# Reading a Designed Interface: A Minibinder Against Erythromycin Esterase

The target is erythromycin esterase from *Shouchella clausii*, shown here as a sequence that may be one domain of it.

Target sequence: MLRAIENRMNLLELCLMNFNMYSYYRDKYMFEHLSFLVNKWPEEKFIIWAHNYHIRKNNSLSRGWLNQKSLGEFFSERYNNSYHLGIYMKEGSAANNKGKPYNIKSHSKNSLENHLFSINNYNIIFESFKNKDPQKWYNHEQTERESGVDKRKLVPSQQYDGVIGIRHVTPAKDIYA

Starting binder, the first template: MDYVEYEDLSDDEVVIRLSDDDDDVIELLVKKEGDEIRIYIKPTKKSASNFIVIIANVNSVVIES

A model of the two together, with the target as the first chain:
């Protein structure tokens, strides 16, 4: 059984102080429903789609806005058979939740994105974070950009089993049609 | 679940293979097609237990199953 989960972060200044509690319980409720399905169908494969925030294994260990326990952290606590993949973008433009384009901001020299996109010159890059060598950059705290914009600090290997890098992004054209 | 393998098929295409101890469980084909990035998902039939993949979604990526 396949289920795609998309979660959008809406920033409402008037509700900001309550947004963290809402985000925590939304993800907790979502986890309870998905966990019920996972336990109900013990031989099925489950695919869950969400922004990096929701998929991180230990978002509560990150430093930044919305660093509470999230869906992926609930999964990583309960299950040893979940694999969490992040996505990062080097440059170009993406679409927000309303379909409007915005530019990917430049990345600092010691950021997750700079390390990732220095591996090779390919348009699509994958890096697995399973190697425990303390010389690997992904075993140390890095700055990264949420959705190509907002900065956070995290240790990549604490948050993902691997990441997909997309060197140049454009907004999906169907969003604007 | 203990294994991830990958293969760069081209500058625009990578295959990510997620396996448990015995067999491939899921393949992800990540491919640039024109201006779009697509992720194609191929589950296998050999796993006897469930397998959970939690993958990021961004508004510029299209996911196919």
């Amino acid at each position: 059984m396949l289920r795609a989960i998309e979660n959008r972060m809406n920033l409402l200044e008037l509700c900001l102080m309550n947004f963290n509690m809402y985000s925590y319980y939304r993800d907790k409720y979502m986890f309870e429903h998905l966990s019920f399905l996972v336990n109900k169908w013990p031989e099925e494969k489950f695919i869950i789609w969400a922004h990096n925030y929701h998929i991180r294994k230990n978002n509560s260990l990150s430093r930044g806005w919305l660093n509470q326990k999230s869906l992926g952290e609930f999964f990583s606590e309960r299950y040893n058979n979940s694999y969490h993949l992040g996505i990062y973008m080097k440059e170009g433009s993406a679409a927000n939740n309303k379909g409007k384009p915005y530019n990917i901001k430049s990345h600092s020299k010691n950021s997750l994105e700079n390390h990732l996109f220095s591996i090779n010159n390919y348009n699509i890059i994958f890096e697995s974070f399973k190697n425990k060598d303390p010389q690997k950059w992904y075993n140390h705290e890095q700055t990264e950009r949420e959705s190509g914009v907002d900065k956070r600090k995290l240790v990549p290997s604490q948050q993902y089993d691997g990441v997909i890098g997309i060197r140049h992004v454009t907004p999906a054209k169907d969003i604007y049609a | 679940m203990d294994y991830v393998e990958y293969e760069d098929l081209s500058d625009d295409e990578v295959v990510i293979r997620l396996s448990d101890d015995d067999d491939d469980v899921i393949e992800l084909l990540v491919k640039k097609e024109g201006d779009e990035i697509r992720i194609y998902i191929k589950p296998t039939k050999k796993s006897a237990s469930n397998f959970i993949v939690i993958i990021a979604n961004v508004n510029s990526v299209v996911i196919e199953s």

Every structure and every outcome below is computed, a prediction resting on a model's view of the interface, and none has been measured.

## Strand 5 and the strands beside it

Round 1 puts methionine in place of Ile16 and threonine in place of Ile52. The pair is expected to be a far weaker binder than the template, which stays as it is. On the binder's strand 5, Ile52 fills a greasy spot between the target's Val38, Phe75, Tyr79 and Ser82. Thr52 keeps the backbone pairing with the target's Asn81 and Tyr83, but its side chain meets only Phe46 and Phe75. On strand 2, Met16 trades the target's Ile164 for Tyr83 and Leu85, still touching Phe126. Threonine is smaller and more polar than isoleucine, which probably suits this pocket less.

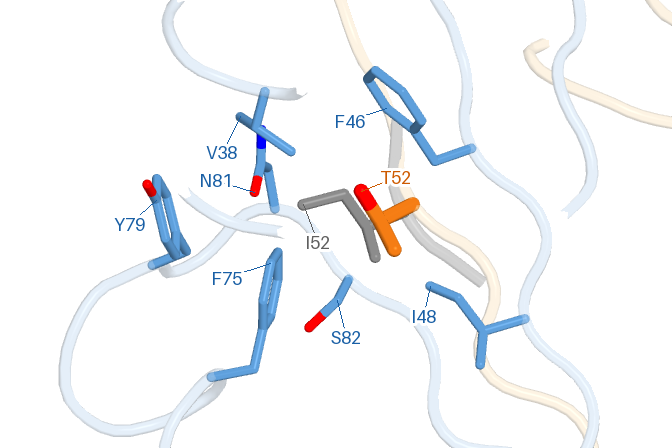
Threonine (orange) in place of Ile52 (gray), with the target's Val38, Phe46, Phe75, Tyr79 and Ser82 among the residues in blue. Throughout, dashed lines are the polar contacts of just the one model drawn; the text follows the consensus of the predictions, so the two can differ.

Round 2 makes three neighboring mutations: valine in place of Asn50, tyrosine in place of Phe51 and tyrosine in place of Ile52. It ranks worse, and the template is kept. In the loop leading into strand 5, Asn50 uses its side chain to hydrogen-bond the target's Val38 backbone and Asn81. Val50 has no polar group to do this, a likely part of the cost. Tyr51 now lies against the target's Val38, Phe46, Phe75 and Ser82, while Tyr52 turns to Ile47 and pairs with Ile48 instead of Asn81 and Tyr83.

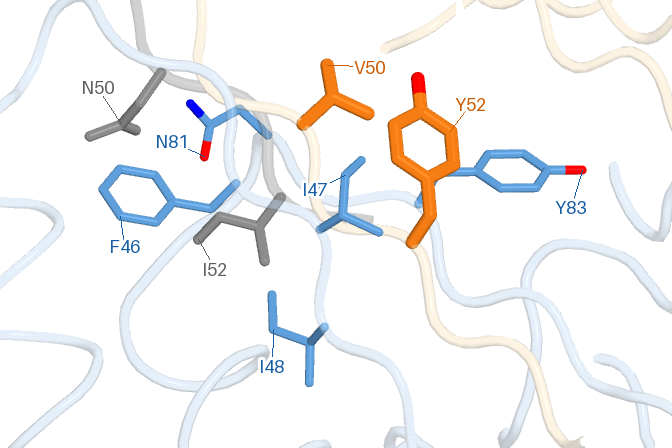
Tyrosine in place of Ile52 and valine in place of Asn50, the old binder laid onto the new pose, near the target's Phe46, Ile47, Ile48, Asn81 and Tyr83.

Round 3 places isoleucine at Lys32 and tyrosine at Val58. Together they are predicted to be neutral, so the template does not change. Lys32, on strand 3, only grazes the target; Ile32 settles against the target's Asn123 and Ile124. In the loop after strand 5, Val58 rests on the target's Ile87 and Met89, whereas Tyr58 finds no lasting partner. The gain at one site may offset the loss at the other.

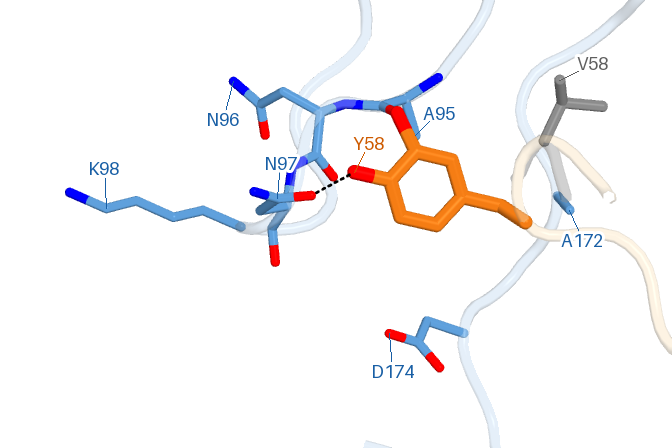
Tyrosine in place of Val58, the old binder laid onto the new pose, with the target's Ala95, Asn96, Asn97 and Ala172 among the residues drawn.

Round 4 swaps in aspartate for Leu18 and threonine for Val53. Binding is predicted to diminish greatly, and neither mutation is carried forward. In the template, Leu18 on strand 2 lies against the target's Tyr83; Val53 on strand 5 covers Ile47 and pairs with the backbones of Phe46 and Ile48. The model gives no reliable placement for the altered binder, so there are no new contacts to read. Both replacements are more polar than the residues they displace, which may be unwelcome here.

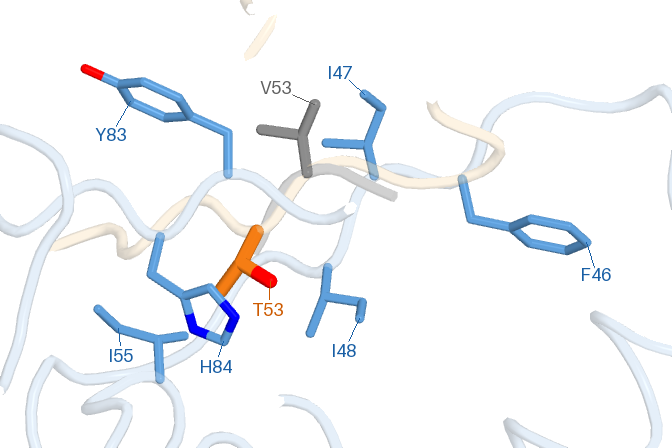
Threonine in place of Val53, with the target's Phe46, Ile47 and Ile48 among the residues drawn.

Round 5 combines glutamate in place of Ile41, valine in place of Ala56 and glutamate in place of Asn59. It ranks far worse; the template stands. Ile41, on strand 4, touches the target's Ile47 and Trp49, but Glu41 keeps only Ile47. Val56 reaches more of the target than Ala56 did, adding His51 and Asn52. In the loop after strand 5, Glu59 loses the side-chain hydrogen bonds that Asn59 makes to the backbones of the target's Ala95 and Asn96. A charge beside greasy Ile47 and Trp49 is one plausible cost among the three mutations.

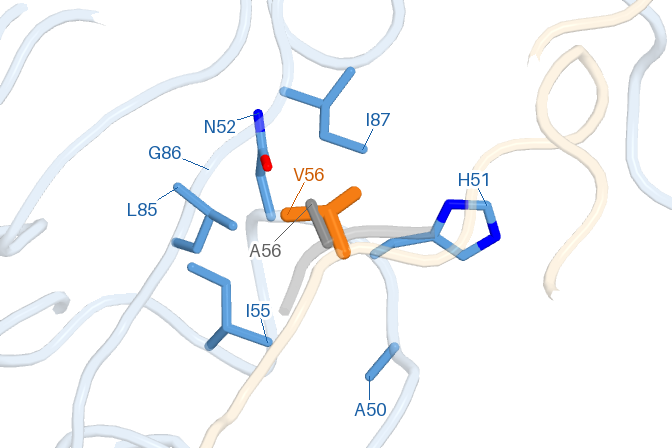
Valine in place of Ala56, with the target's His51, Asn52, Ile55, Gly86 and Ile87 among the residues drawn.

Round 6 tries glutamate in place of Ile52 and phenylalanine in place of Ala56. The combination is predicted to be strongly deleterious and is dropped. Neither new side chain holds a steady contact with the target, and Ile52's pairing with the target's Asn81 and Tyr83 disappears. Nearby, the binder's Asn50 lets go of the target's Pro42. A charged glutamate is likely a poor tenant for the greasy pocket that Ile52 fills.

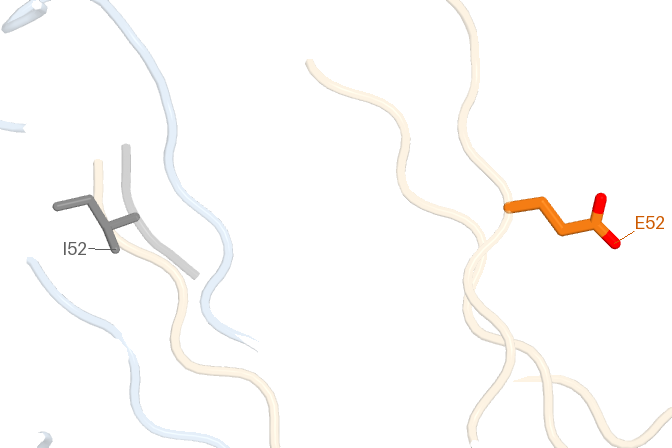
Glutamate in place of Ile52, the old binder laid onto the new pose, with no target residue close enough to be drawn.

## The end of strand 5 and the loop beyond

Round 7 introduces glycine in place of Ala56, lysine in place of Asn57 and leucine in place of Ile63. This ranks better, and all three mutations enter the new template. Gly56 gives up the alanine's side-chain contacts but keeps its backbone pairing with the target's Leu85 and gains a backbone hydrogen bond to Trp49. Lys57 holds onto the target's Trp49 and Ala50 and adds His51, perhaps because its side chain is longer. Leu63, on strand 6, rests on Trp49 just as Ile63 did. No round separates the three contributions.

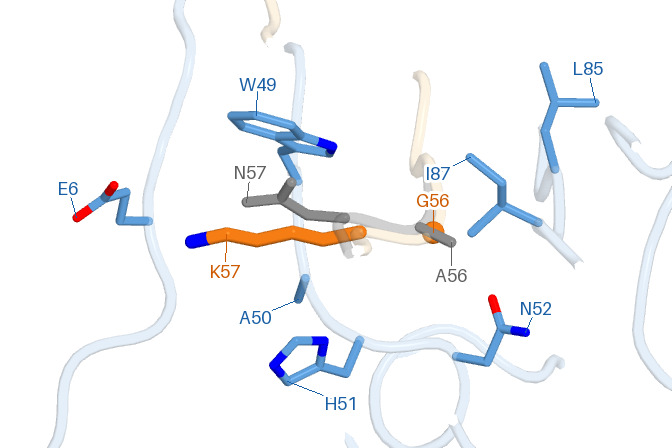
Glycine in place of Ala56 and lysine in place of Asn57, near the target's Trp49, Ala50, His51 and Leu85.

Round 8 sets leucine in place of Phe51 and threonine in place of Val58. No real change in binding is predicted, and the template is retained. Leu51 leaves the target's Lys45 but stays on Tyr83 and keeps its pairing with Phe46. Thr58 touches the same Ile87 and Met89 as Val58. Leucine is still greasy, which may be why so little shifts.

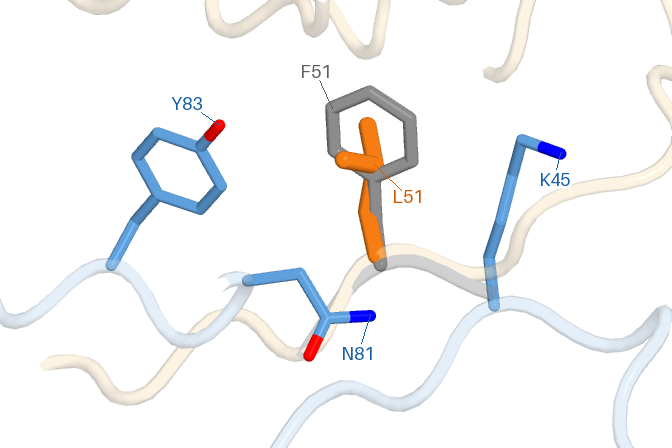
Leucine in place of Phe51, with the target's Lys45, Asn81 and Tyr83.

## Strands 2, 5 and 6

Round 9 brings glutamine in place of Leu18, aspartate in place of Glu36 and alanine in place of Leu63. It is expected to be a far weaker binder, so the template is unchanged. Yet Gln18 sits more firmly against the target's Tyr83 than Leu18 does, position 36 has no steady contact either way, and Ala63 still touches Trp49. These contacts do not explain so large a drop. Alanine's smaller side chain may cover Trp49 less well, but that is only a guess.

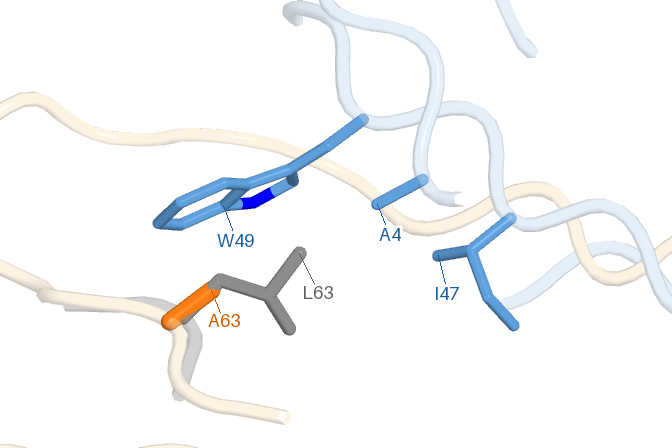
Alanine in place of Leu63, with the target's Ala4, Ile47 and Trp49.

Round 10 exchanges Lys46 for methionine, Ile54 for aspartate and Val62 for isoleucine. It ranks far worse and is set aside. In the template, Ile54 is buried among the target's Ile48, Ile55, Phe75 and His84 and pairs with Tyr83 and Leu85. Asp54 loses all of this as the binder moves, and Ile62 takes over part of the site, touching Ile48, Ile55 and His84. Met46 gains the target's Lys45, evidently not enough to compensate. A negative charge is probably ill suited to the greasy surroundings of position 54.

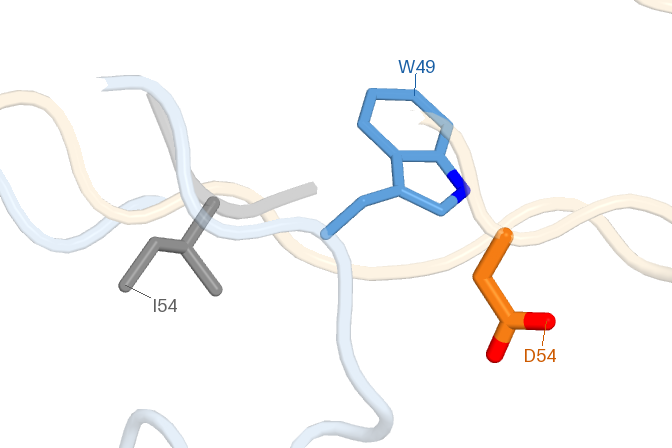
Aspartate in place of Ile54, the old binder laid onto the new pose, with the target's Trp49.

## The N-terminus and the way into strand 5

Round 11 offers asparagine in place of Asp2, glutamine in place of Asn50 and leucine in place of Ile54. The trio is predicted to boost binding and becomes the new template. Asn2 hydrogen-bonds through its side chain to the backbone of the target's Ser82. Gln50's side chain bonds to the backbones of Val38 and Trp41, though the earlier pairing with Pro42 is gone. Leu54 keeps every contact Ile54 had. Glutamine's longer side chain, with the same amide group, plausibly helps it reach Trp41.

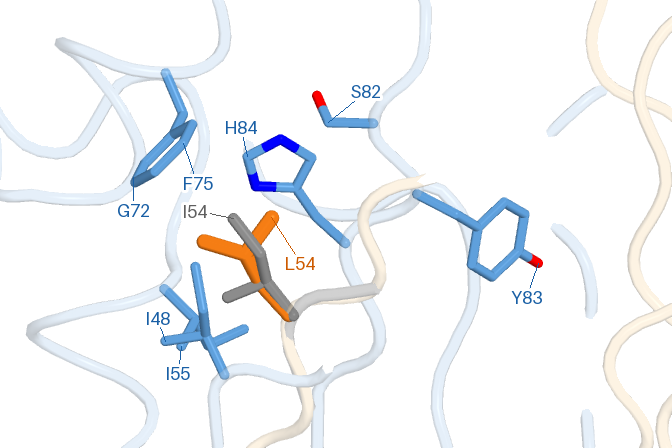
Leucine in place of Ile54, with the target's Ile48, Ile55, Phe75, Tyr83 and His84 among the residues drawn.

Round 12 has arginine in place of Asp8, proline in place of Asp11 and glutamate in place of Ile52. It ranks worse, leaving the template alone. Arg8, on strand 1, keeps the target's Tyr122 and adds a side-chain hydrogen bond to the backbone of Ile124; Pro11 preserves the contacts of Asp11. Glu52, however, retains only Val38 and the pairing with Tyr83, losing Phe46, Phe75, Tyr79 and Ser82. Again, charge in a greasy pocket is the likeliest explanation.

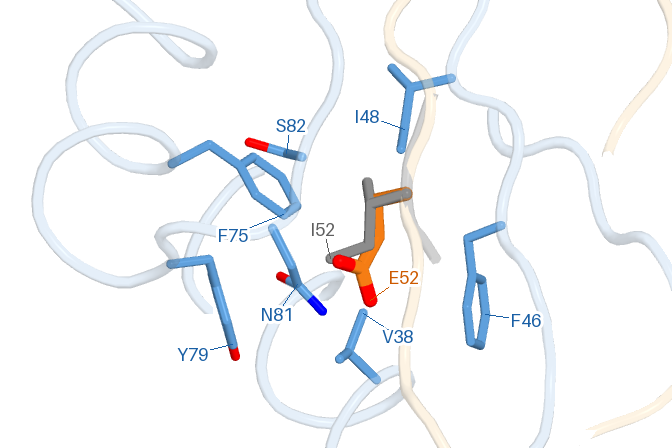
Glutamate in place of Ile52, with the target's Val38, Phe46, Phe75, Tyr79 and Ser82 among the residues drawn.

Round 13 installs isoleucine in place of Asn2 and isoleucine in place of Pro43. The result is expected to be a stronger binder, and both mutations join the template. Ile2 gives up the hydrogen bond to the target's Ser82 and lies against Asn81 and Tyr83 instead. Ile43, on strand 4, now touches the target's Lys45, where Pro43 had no steady contact. Close by, the binder's own Lys45 forms a salt bridge with the target's Glu44. The added greasy contact with Tyr83 may contribute.

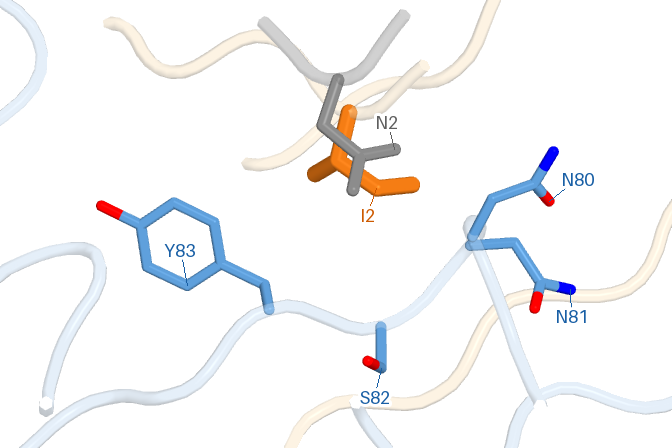
Isoleucine in place of Asn2, with the target's Asn81, Ser82 and Tyr83 among the residues drawn.

## Strand 5 and its flanks

Round 14 tests three aromatic mutations: tryptophan in place of Tyr6, tyrosine in place of Gln50 and tyrosine in place of Ile55. Binding is predicted to be far weaker, and the template remains. Trp6 keeps the target's Phe126 and adds Ser128. Tyr50 loses Gln50's hydrogen bonds and rests on Lys45. Ile55 had covered the target's Ile47 and Trp49; Tyr55 moves to Met30, Ile48 and Leu71, and the whole binder shifts. Tyrosine is perhaps too bulky for the place Ile55 occupies.

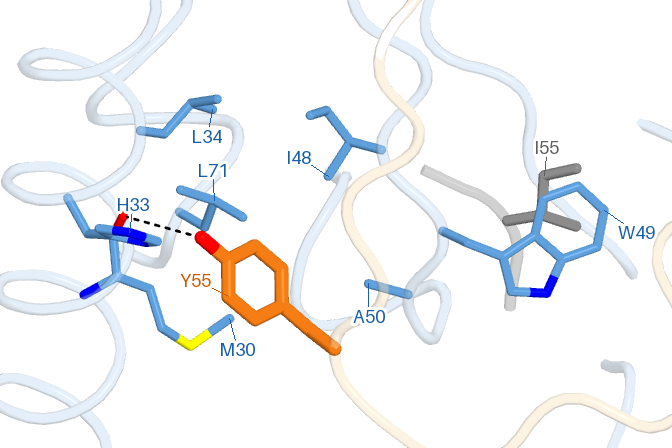
Tyrosine in place of Ile55, the old binder laid onto the new pose, with the target's Met30, Ile48, Trp49 and Leu71 among the residues drawn.

Round 15 pairs asparagine in place of Asp11 with lysine in place of Leu54. It ranks far worse, and neither is kept. Asn11 reproduces the contacts of Asp11 with the target's Tyr122, Asn123 and Ile124. Lys54 keeps Ile48 but loses Ile55, Phe75 and His84, and its backbone pairs with Ile47 and Trp49 as the binder shifts. A positive charge seems no more at home here than a negative one.

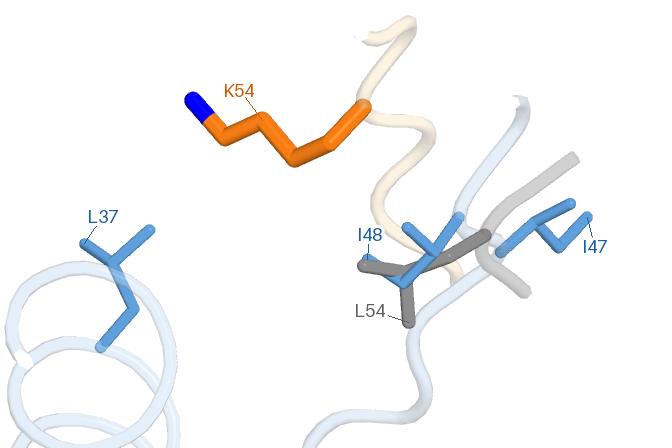
Lysine in place of Leu54, the old binder laid onto the new pose, with the target's Leu37, Ile47 and Ile48.

Round 16 substitutes histidine for Phe51 and tyrosine for Leu63. This is predicted to be deleterious, and the template holds. His51 still touches the target's Lys45 and pairs with Phe46 but loses Asn81. Tyr63 stays on Trp49, while the binder's Lys57 leaves it. Histidine is more polar than phenylalanine, which may matter, though the contacts explain the result only in part.

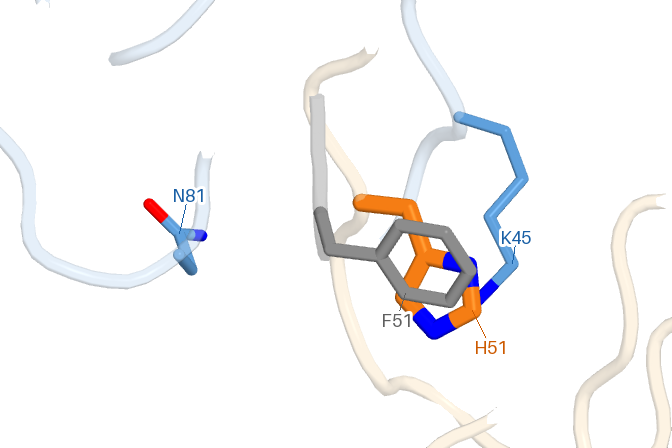
Histidine in place of Phe51, with the target's Lys45 and Asn81.

## The whole interface

The best design is the template set in round 13, predicted to be a far stronger binder than the starting one.

Final binder: MIYVEYEDLSDDEVVIRLSDDDDDVIELLVKKEGDEIRIYIKITKKSASQFIVLIGKVNSVVLES

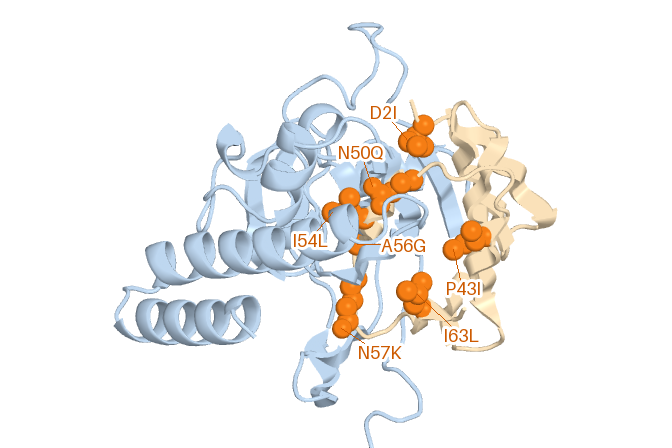
The whole final complex, target pale blue and binder pale orange, with the side chains that differ from the start as orange spheres.

## What this target wants from a binder

The predictions favor a strand 5 that pairs with the target's backbone and presents greasy side chains. Position 52 carries much of the interface: isoleucine fits among Val38, Phe46, Phe75 and Tyr79, and every round replacing it, with threonine, tyrosine or glutamate, ranks worse. Position 54 accepts isoleucine or leucine, while both rounds that put a charge there fall far behind. Isoleucine at 55 and valine at 53 also look worth keeping, though each was tested only once, in company.

At the edges, the needs differ. Position 50 favors an amide, asparagine or glutamine, over valine or tyrosine. Position 56 appears to prefer a small residue, since the rounds with valine and phenylalanine lose and the one with glycine gains. Lysine at 57 and leucine at 63, both facing Trp49, arrived in that same gain, as did isoleucine at 2 and 43 in a later one. Position 58 seems tolerant.

What to avoid, on these predictions, is charge in the greasy center of strand 5 and bulk where the fit is close. Because every round combined mutations, the credit and blame given to any single position remain provisional.